# Designing a minibinder against ribosomal protein bS6

The site on small ribosomal subunit protein bS6, here from an unclassified Nitrospirota bacterium, posed a mixed chemical problem. A helical binder had to cover greasy side chains on exposed strands while accommodating the acidic and basic groups around them.

Target sequence: MQLYESIFIIRPSLSDDDTNKLIEKMKGLIEKAGATLLILENWGKKKLAYEIKREHRGTFVYLHFKAAGNVVGELEHSYRLEDSVLKFLTVRLEHPPAPKPAAAPMGQAQPQPREFERDRV

Starting 63-residue binder: MSEKAERILELIGPLYRTMPLREIIEELGDENDPLEVFDALIEYKARLLAEEEARERRRRRRQ

A model of the two together, with the target as the first chain:
Amino acid sequence: MQLYESIFIIRPSLSDDDTNKLIEKMKGLIEKAGATLLILENWGKKKLAYEIKREHRGTFVYLHFKAAGNVVGELEHSYRLEDSVLKFLTVRLEHPPAPKPAAAPMGQAQPQPREFERDRV
Amino acid sequence: MSEKAERILELIGPLYRTMPLREIIEELGDENDPLEVFDALIEYKARLLAEEEARERRRRRRQ
């Protein structure tokens, strides 16, 4: 299980009701795939906390979750199918990949911090 | 790439490994358009992945 952040941007023209349905769809998708949702924020509804307005720029939705390997692929596939999702970005939260941490080296590499591609060996 | 986008990319580099995306957008979103920050984050990730792939190719050393 690994930690992820995913942000997707919803068309500003989408109604609040349809926006909520889309957010619930994505939440349901990752939870059904076995993810544990830690944070869900609709930045278009957060009152000025992040100074992101939904007007003509779109609604930012933030997901922070713990998931097994292929959940991200399923989530991003769903993003691509949605006409209302303009952009998205998903990253894995990882330890800094410093070969020399400020502390002494651990003697073991971080758990393979990520597979850049499918490991073929 | 615009001069502003390059400046945002420079600010992202040190932060990308030290804080979550949510915080990066909050930190930079006060002085920059949050959408421009988001676009720069997408670009930064793409550059990082390309650099890591190139570095791995070099690290494999001929066997």
């Amino acid at each position: 299980m690994q930690l992820y952040e995913s942000i997707f941007i919803i068309r500003p023209s989408l109604s609040d009701d349809d926006t909520n349905k889309l957010i619930e769809k994505m939440k349901g998708l990752i939870e059904k795939a076995g993810a544990t949702l830690l944070i869900l924020e609709n930045w278009g509804k957060k009152k000025l906390a992040y100074e992101i307005k939904r007007e003509h720029r779109g609604t930012f939705v933030y997901l922070h979750f713990k998931a097994a390997g292929n959940v991200v692929g399923e989530l991003e596939h769903s993003y691509r199918l949605e006409d209302s999702v303009l952009k998205f970005l998903t990253v894995r939260l990882e330890h800094p990949p410093a070969p020399k941490p400020a502390a002494a080296p651990m003697g073991q590499a971080q758990p393979q911090p990520r597979e850049f591609e499918r490991d073929r060996v | 790439m615009s001069e502003k986008a390059e400046r945002i990319l420079e600010l992202i580099g040190p932060l990308y490994r030290t804080m979550p995306l949510r915080e990066i957008i909050e930190e930079l979103g006060d002085e920059n358009d949050p959408l421009e920050v988001f676009d720069a984050l997408i670009e930064y990730k793409a550059r990082l992945l390309a650099e890591e792939e190139a570095r791995e190719r070099r690290r494999r050393r001929r066997q």

All structures and effects on binding described here came from computation, and none was measured.

In the starting model, binder L21 and F38 lay against the target's strands, sharing I7 and L89. Around them, binder R22, D33 and D39 formed salt bridges with target E41, R57 and K87, respectively. Each step was compared with the baseline, the best design up to that point.

## The first loop and the face of helix 3

Step 1, R to P at binder position 17, was predicted to be neutral and was not kept. Neither side chain made steady contact with the target from this loop position.

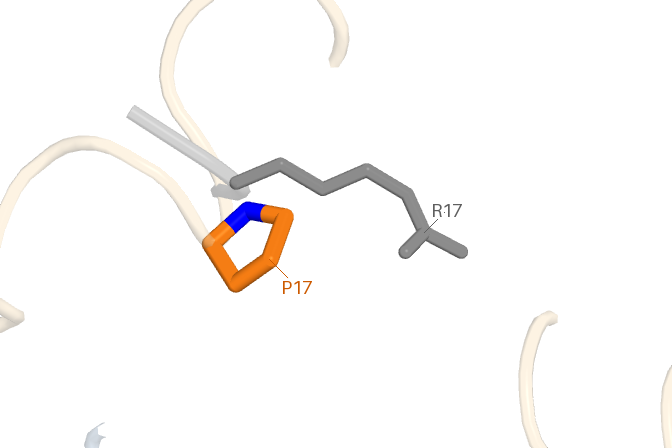
R to P at position 17, with no target residue near enough to draw; close-ups show old side chains in gray, new ones in orange and target residues in blue. Each close-up shows one of several predicted models, with close polar atoms joined by dashes; a bond that most other predictions lack is treated as absent in the text.

In step 2, P to F at position 34 was predicted to bind far more weakly. Proline, at the start of helix 3, had rested on target I52. Phenylalanine instead met target W43, K46 and F60, the binder shifted, and binder R22 lost its backbone hydrogen bond to target E5. The aromatic ring may have fitted only by displacing the binder.

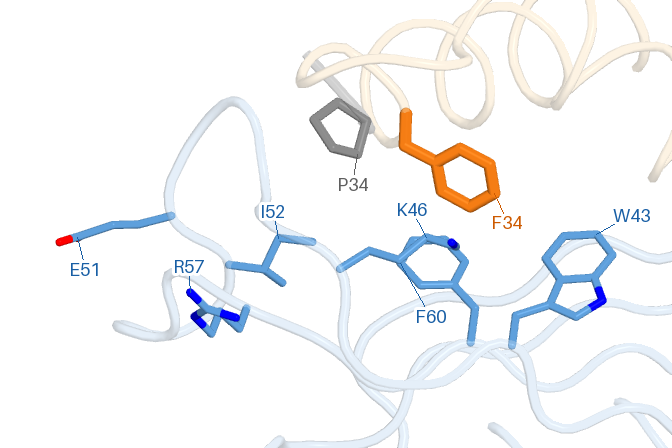
P to F at position 34, with target W43, K46, I52 and F60.

Step 3 substituted F to W at position 38 and was predicted to be strongly deleterious. Phenylalanine had nestled among target I7, I9, F60, K87, F88 and L89, whereas the tryptophan variant could not be placed reliably. The larger indole probably exceeded the space available.

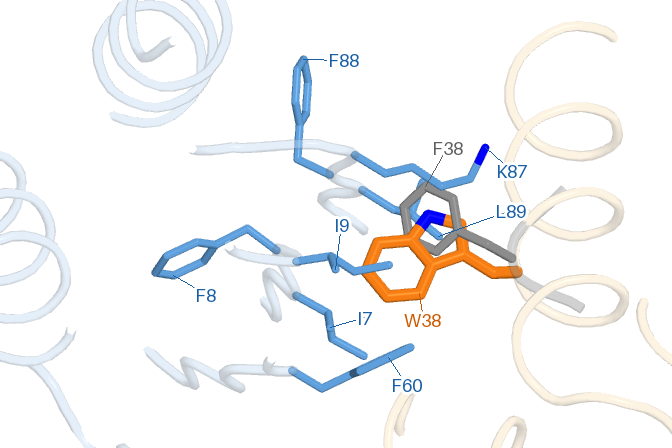
F to W at position 38, with target I7, I9, F60 and L89.

L to P at position 41, step 4, was also predicted to weaken binding greatly. Leucine had only grazed target L89, yet no dependable complex emerged without it. It may have supported the binder's own fold, which a mid-helix proline would further strain.

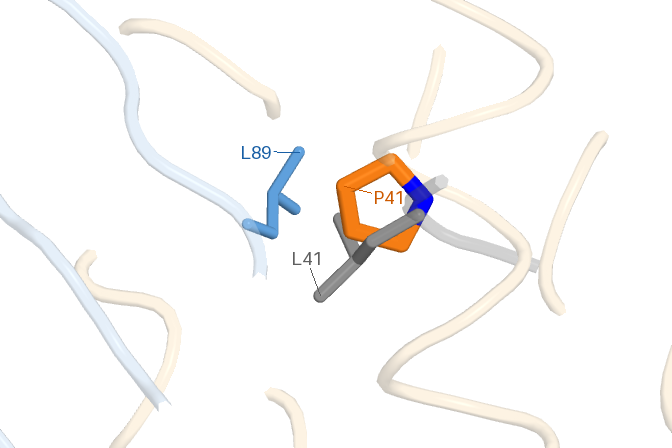
L to P at position 41 beside target L89, overlaid on the earlier pose.

## Helix 2 and neighbouring positions

With M to H at position 19, step 5 was predicted to bind more tightly and became the baseline. The pose shifted, but neither loop residue touched the target consistently, so the contacts did not explain the gain.

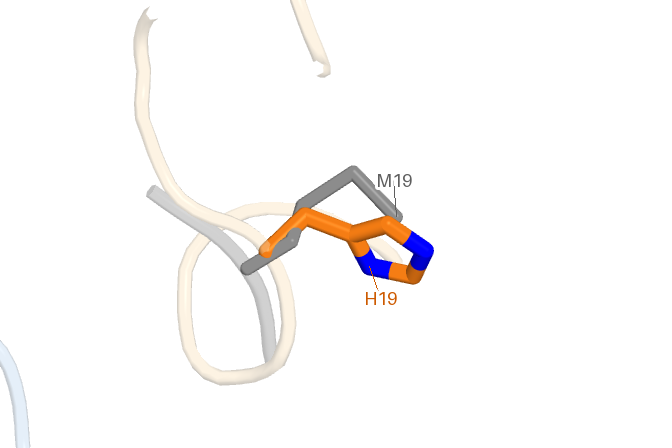
M to H at position 19, with no target residue near enough to draw.

Step 6 combined E to A at position 23, P to F at position 34 and I to M at position 42, and was predicted to be strongly deleterious. A23 gained contact with target F116, and M42 kept isoleucine's contact with target L89. F34 left proline's partner, now target Y50, for W43, K46 and F60. The binder's D33 lost its salt bridge and its F38 lost target F60. Step 2 made F34 the likely culprit, though this step did not isolate it.

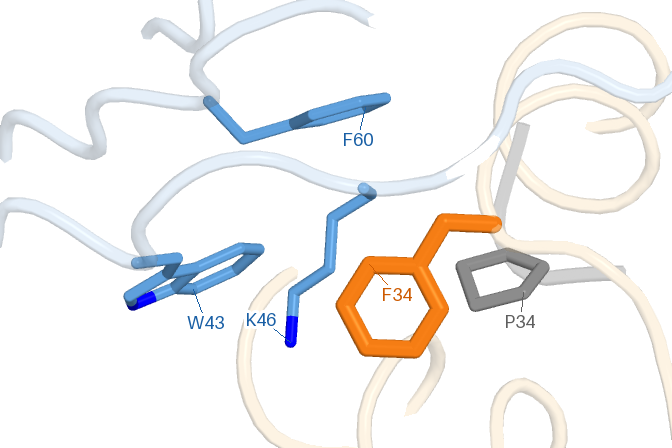
P to F at position 34, with target W43, K46 and F60.

Step 7 brought together E to A at position 23, I to M at position 25 and E to K at position 52. The variant was predicted to bind more tightly, and all three were carried forward. Where isoleucine had touched only target W43, methionine also reached F60 and made a backbone hydrogen bond to Y50. Binder P20 settled against target L93, while positions 23 and 52 had no lasting contacts before or after. Flexible methionine plausibly suited the aromatic patch, but no single substitution could be credited.

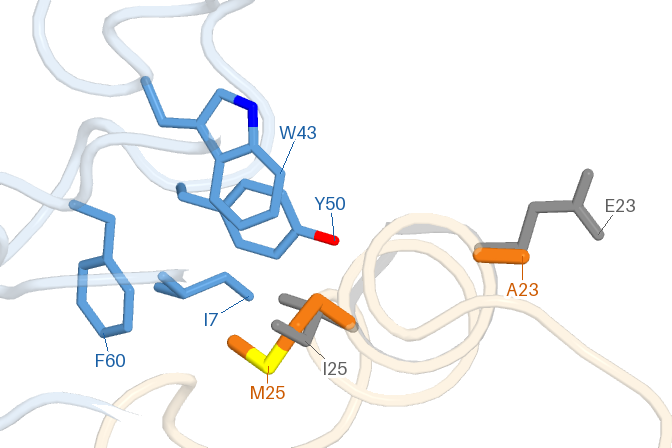
I to M at position 25 and E to A at position 23, with target I7, W43, Y50 and F60.

P to S at position 20, step 8, was predicted to be neutral and left the baseline unchanged. Proline had lain against target L93 and F116, while serine merely brushed E5, L93 and P97. That peripheral packing apparently contributed little.

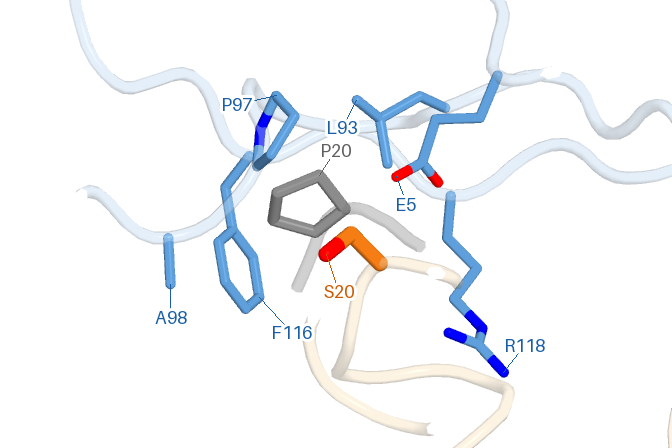
P to S at position 20, with target E5, L93, P97 and F116.

## The start of helix 3 and the loops

Step 9 applied P to F at position 34 alone to the current baseline, and binding was predicted to be far weaker. Proline had lightly touched target Y50 and F60, and phenylalanine again lay against W43, K46 and F60. Binder D33 and L35 moved from target R57 toward A49 and L48, respectively, suggesting that the extra bulk had repositioned this end of the helix.

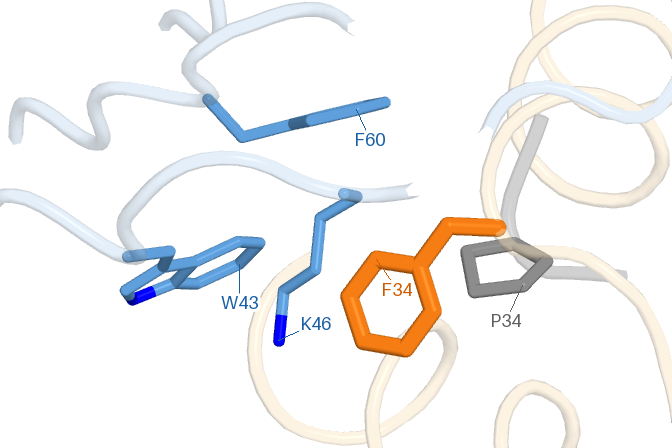
P to F at position 34, with target W43, K46 and F60.

Step 10 joined P to S at position 20, D to S at position 33 and L to V at position 48, and was predicted to be strongly deleterious. S20 gave up proline's packing and only skimmed target E5. S33 traded the salt bridge to target R57 for a glancing contact with A49, and V48 lost leucine's contact with target R120. Since S20 alone had been neutral, the cause probably lay in the other substitutions or the combination.

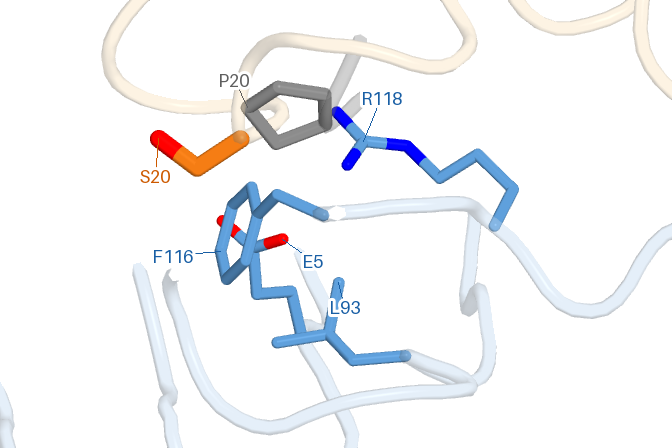
P to S at position 20, with target E5, L93, F116 and R118.

In step 11, P to V at position 34 was predicted to bind much more weakly. Valine pressed against target K46 and F60, while binder M25 lost target F60 and binder D33 and L35 lost target R57. Because even valine failed, size alone was an unlikely explanation. Proline's compact ring and constrained backbone may both have helped to position the start of the helix.

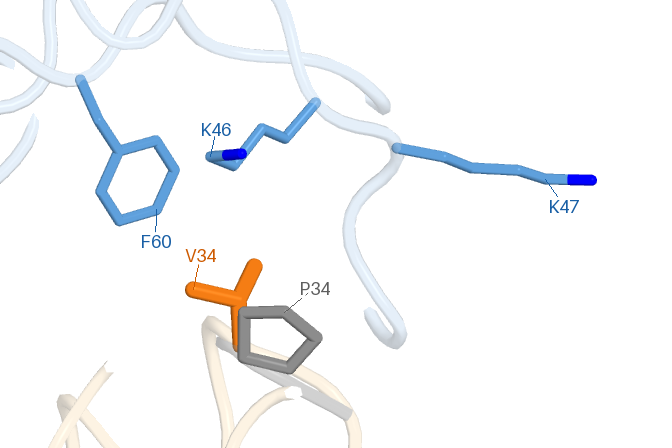
P to V at position 34, with target K46, K47 and F60.

## The polar rim

R to K at position 22, step 12, was predicted to be neutral and was not adopted. Lysine preserved the salt bridge to target E41, the backbone hydrogen bond to E5 and the packing against W43 and Y62. Either long, positive side chain seemed adequate.

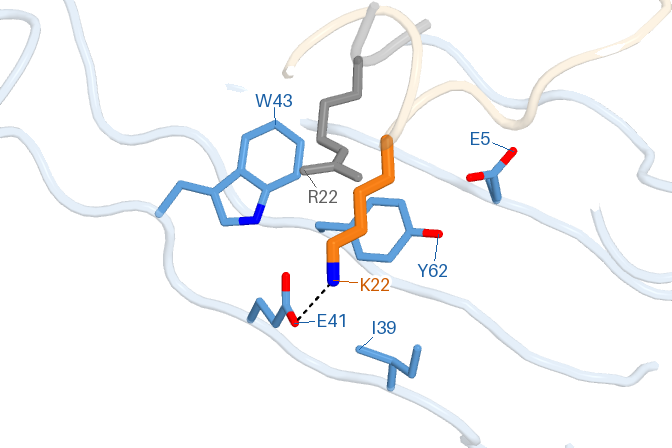
R to K at position 22, with target E5, E41, W43 and Y62.

Step 13, D to S at position 33 alone, was predicted to be beneficial and gave a new baseline. A hydrogen bond replaced the salt bridge to target R57. Binder E26 gained contact with target E51, and binder D30 and P34 engaged target K53 through a backbone hydrogen bond and packing, respectively. The small, uncharged serine may have let the loops sit closer, an arrangement not seen in the step 10 combination.

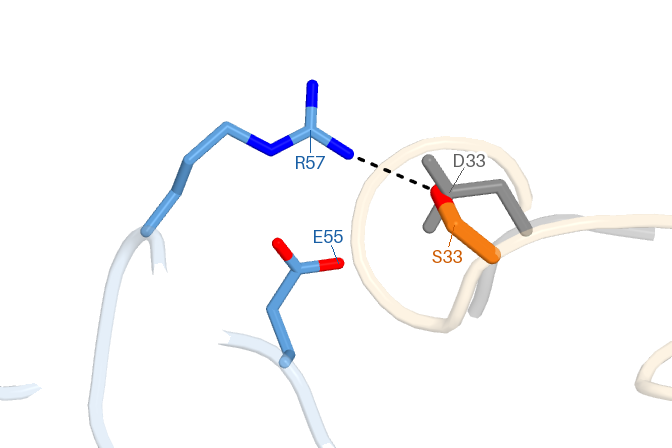
D to S at position 33, with target E55 and R57.

For step 14, P to S at position 20, G to T at position 29 and E to A at position 53 were together predicted to weaken binding. S20 rested on target P97 in place of proline's light contacts, and binder position 53 stayed clear of the target. Glycine's backbone hydrogen bond to target K53 disappeared, as did those from binder Y16 and H19 to target R120. Branched threonine may have disfavoured the backbone shape that glycine allowed, but it was not tested alone.

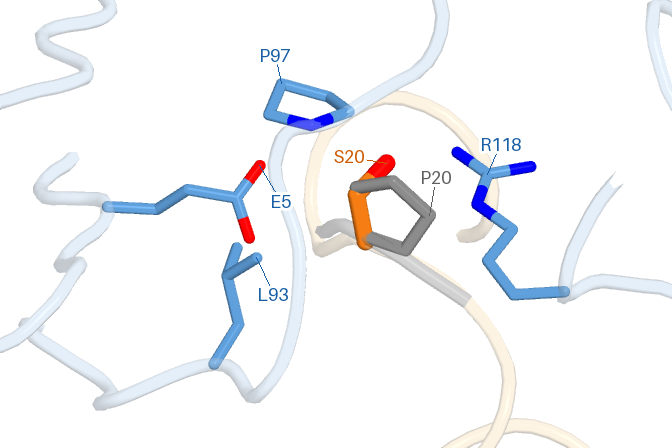
P to S at position 20, with target E5, L93, P97 and R118.

## The middle of helix 3

Step 15, L to Q at position 41, was predicted to be strongly deleterious. Leucine's contact with target L89 had been marginal, yet the variant had no reliable placement. Glutamine is comfortable in helices, so this result and step 4 together suggested a need for hydrophobic packing within the binder.

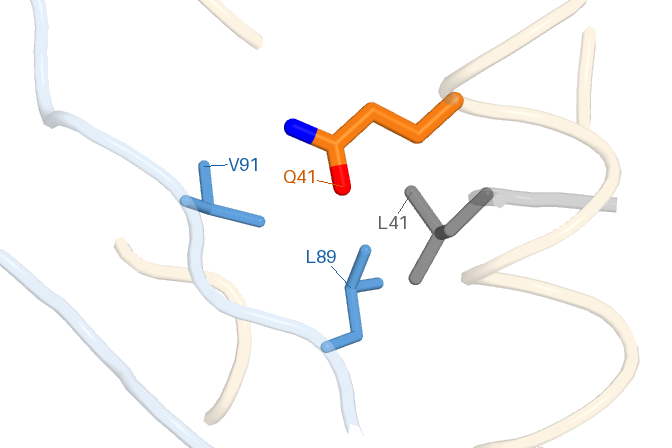
L to Q at position 41, with target L89 and V91.

With F to Y at position 38, step 16 was predicted to bind far more weakly. The snug contacts of phenylalanine, including target I7, I9 and L89, gave way to an uncertain pose. As with tryptophan, added bulk and a polar group probably suited this largely nonpolar pocket poorly.

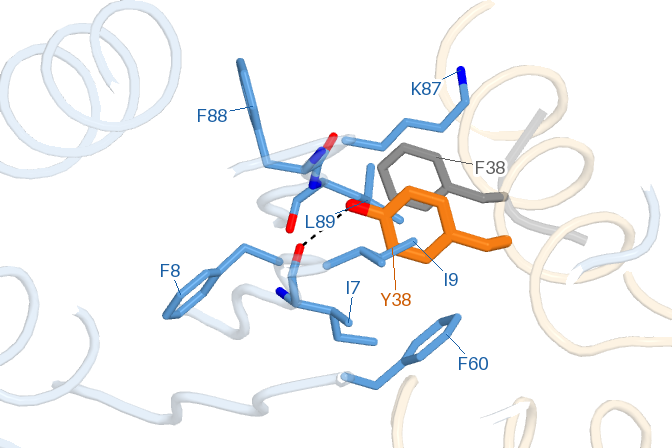
F to Y at position 38, with target I7, I9, F60 and L89.

## The resulting interface

The best design came from step 13 and carried H19, A23, M25, S33 and K52. It was predicted to bind far more tightly than the start, with a confidently modelled interface.

Final sequence: MSEKAERILELIGPLYRTHPLRAIMEELGDENSPLEVFDALIEYKARLLAEKEARERRRRRRQ

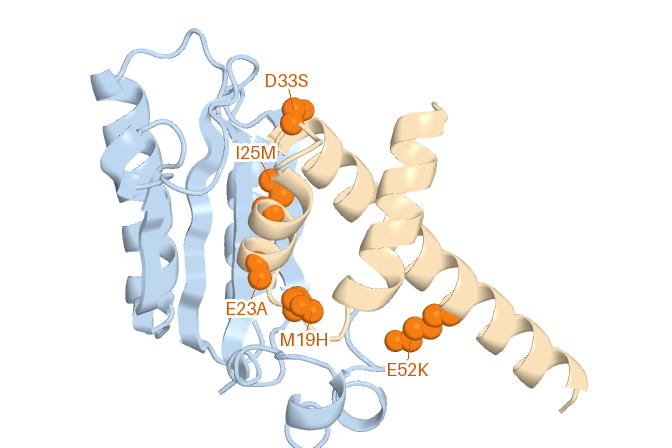
The final complex, with the target in pale blue, the binder in pale orange and substituted side chains as orange spheres.

The predictions favored a hydrophobic centre, with binder F38 in the target pocket around I7, I9, F60 and L89, flanked by binder L21 and I42. Methionine at position 25, against target W43 and F60, was favored as part of a combination. At the rim, the models favored arginine or lysine at position 22 opposite target E41, and serine at position 33 beside target R57. They also retained binder D39 against target K87 and the backbone hydrogen bond from binder G29 to target K53.

Binder positions 17 and 20 tolerated the single substitutions tried, and histidine was preferred at 19 for unclear reasons. The predictions argued against larger or more polar aromatics at position 38, proline or glutamine in place of L41, and phenylalanine or valine in place of P34.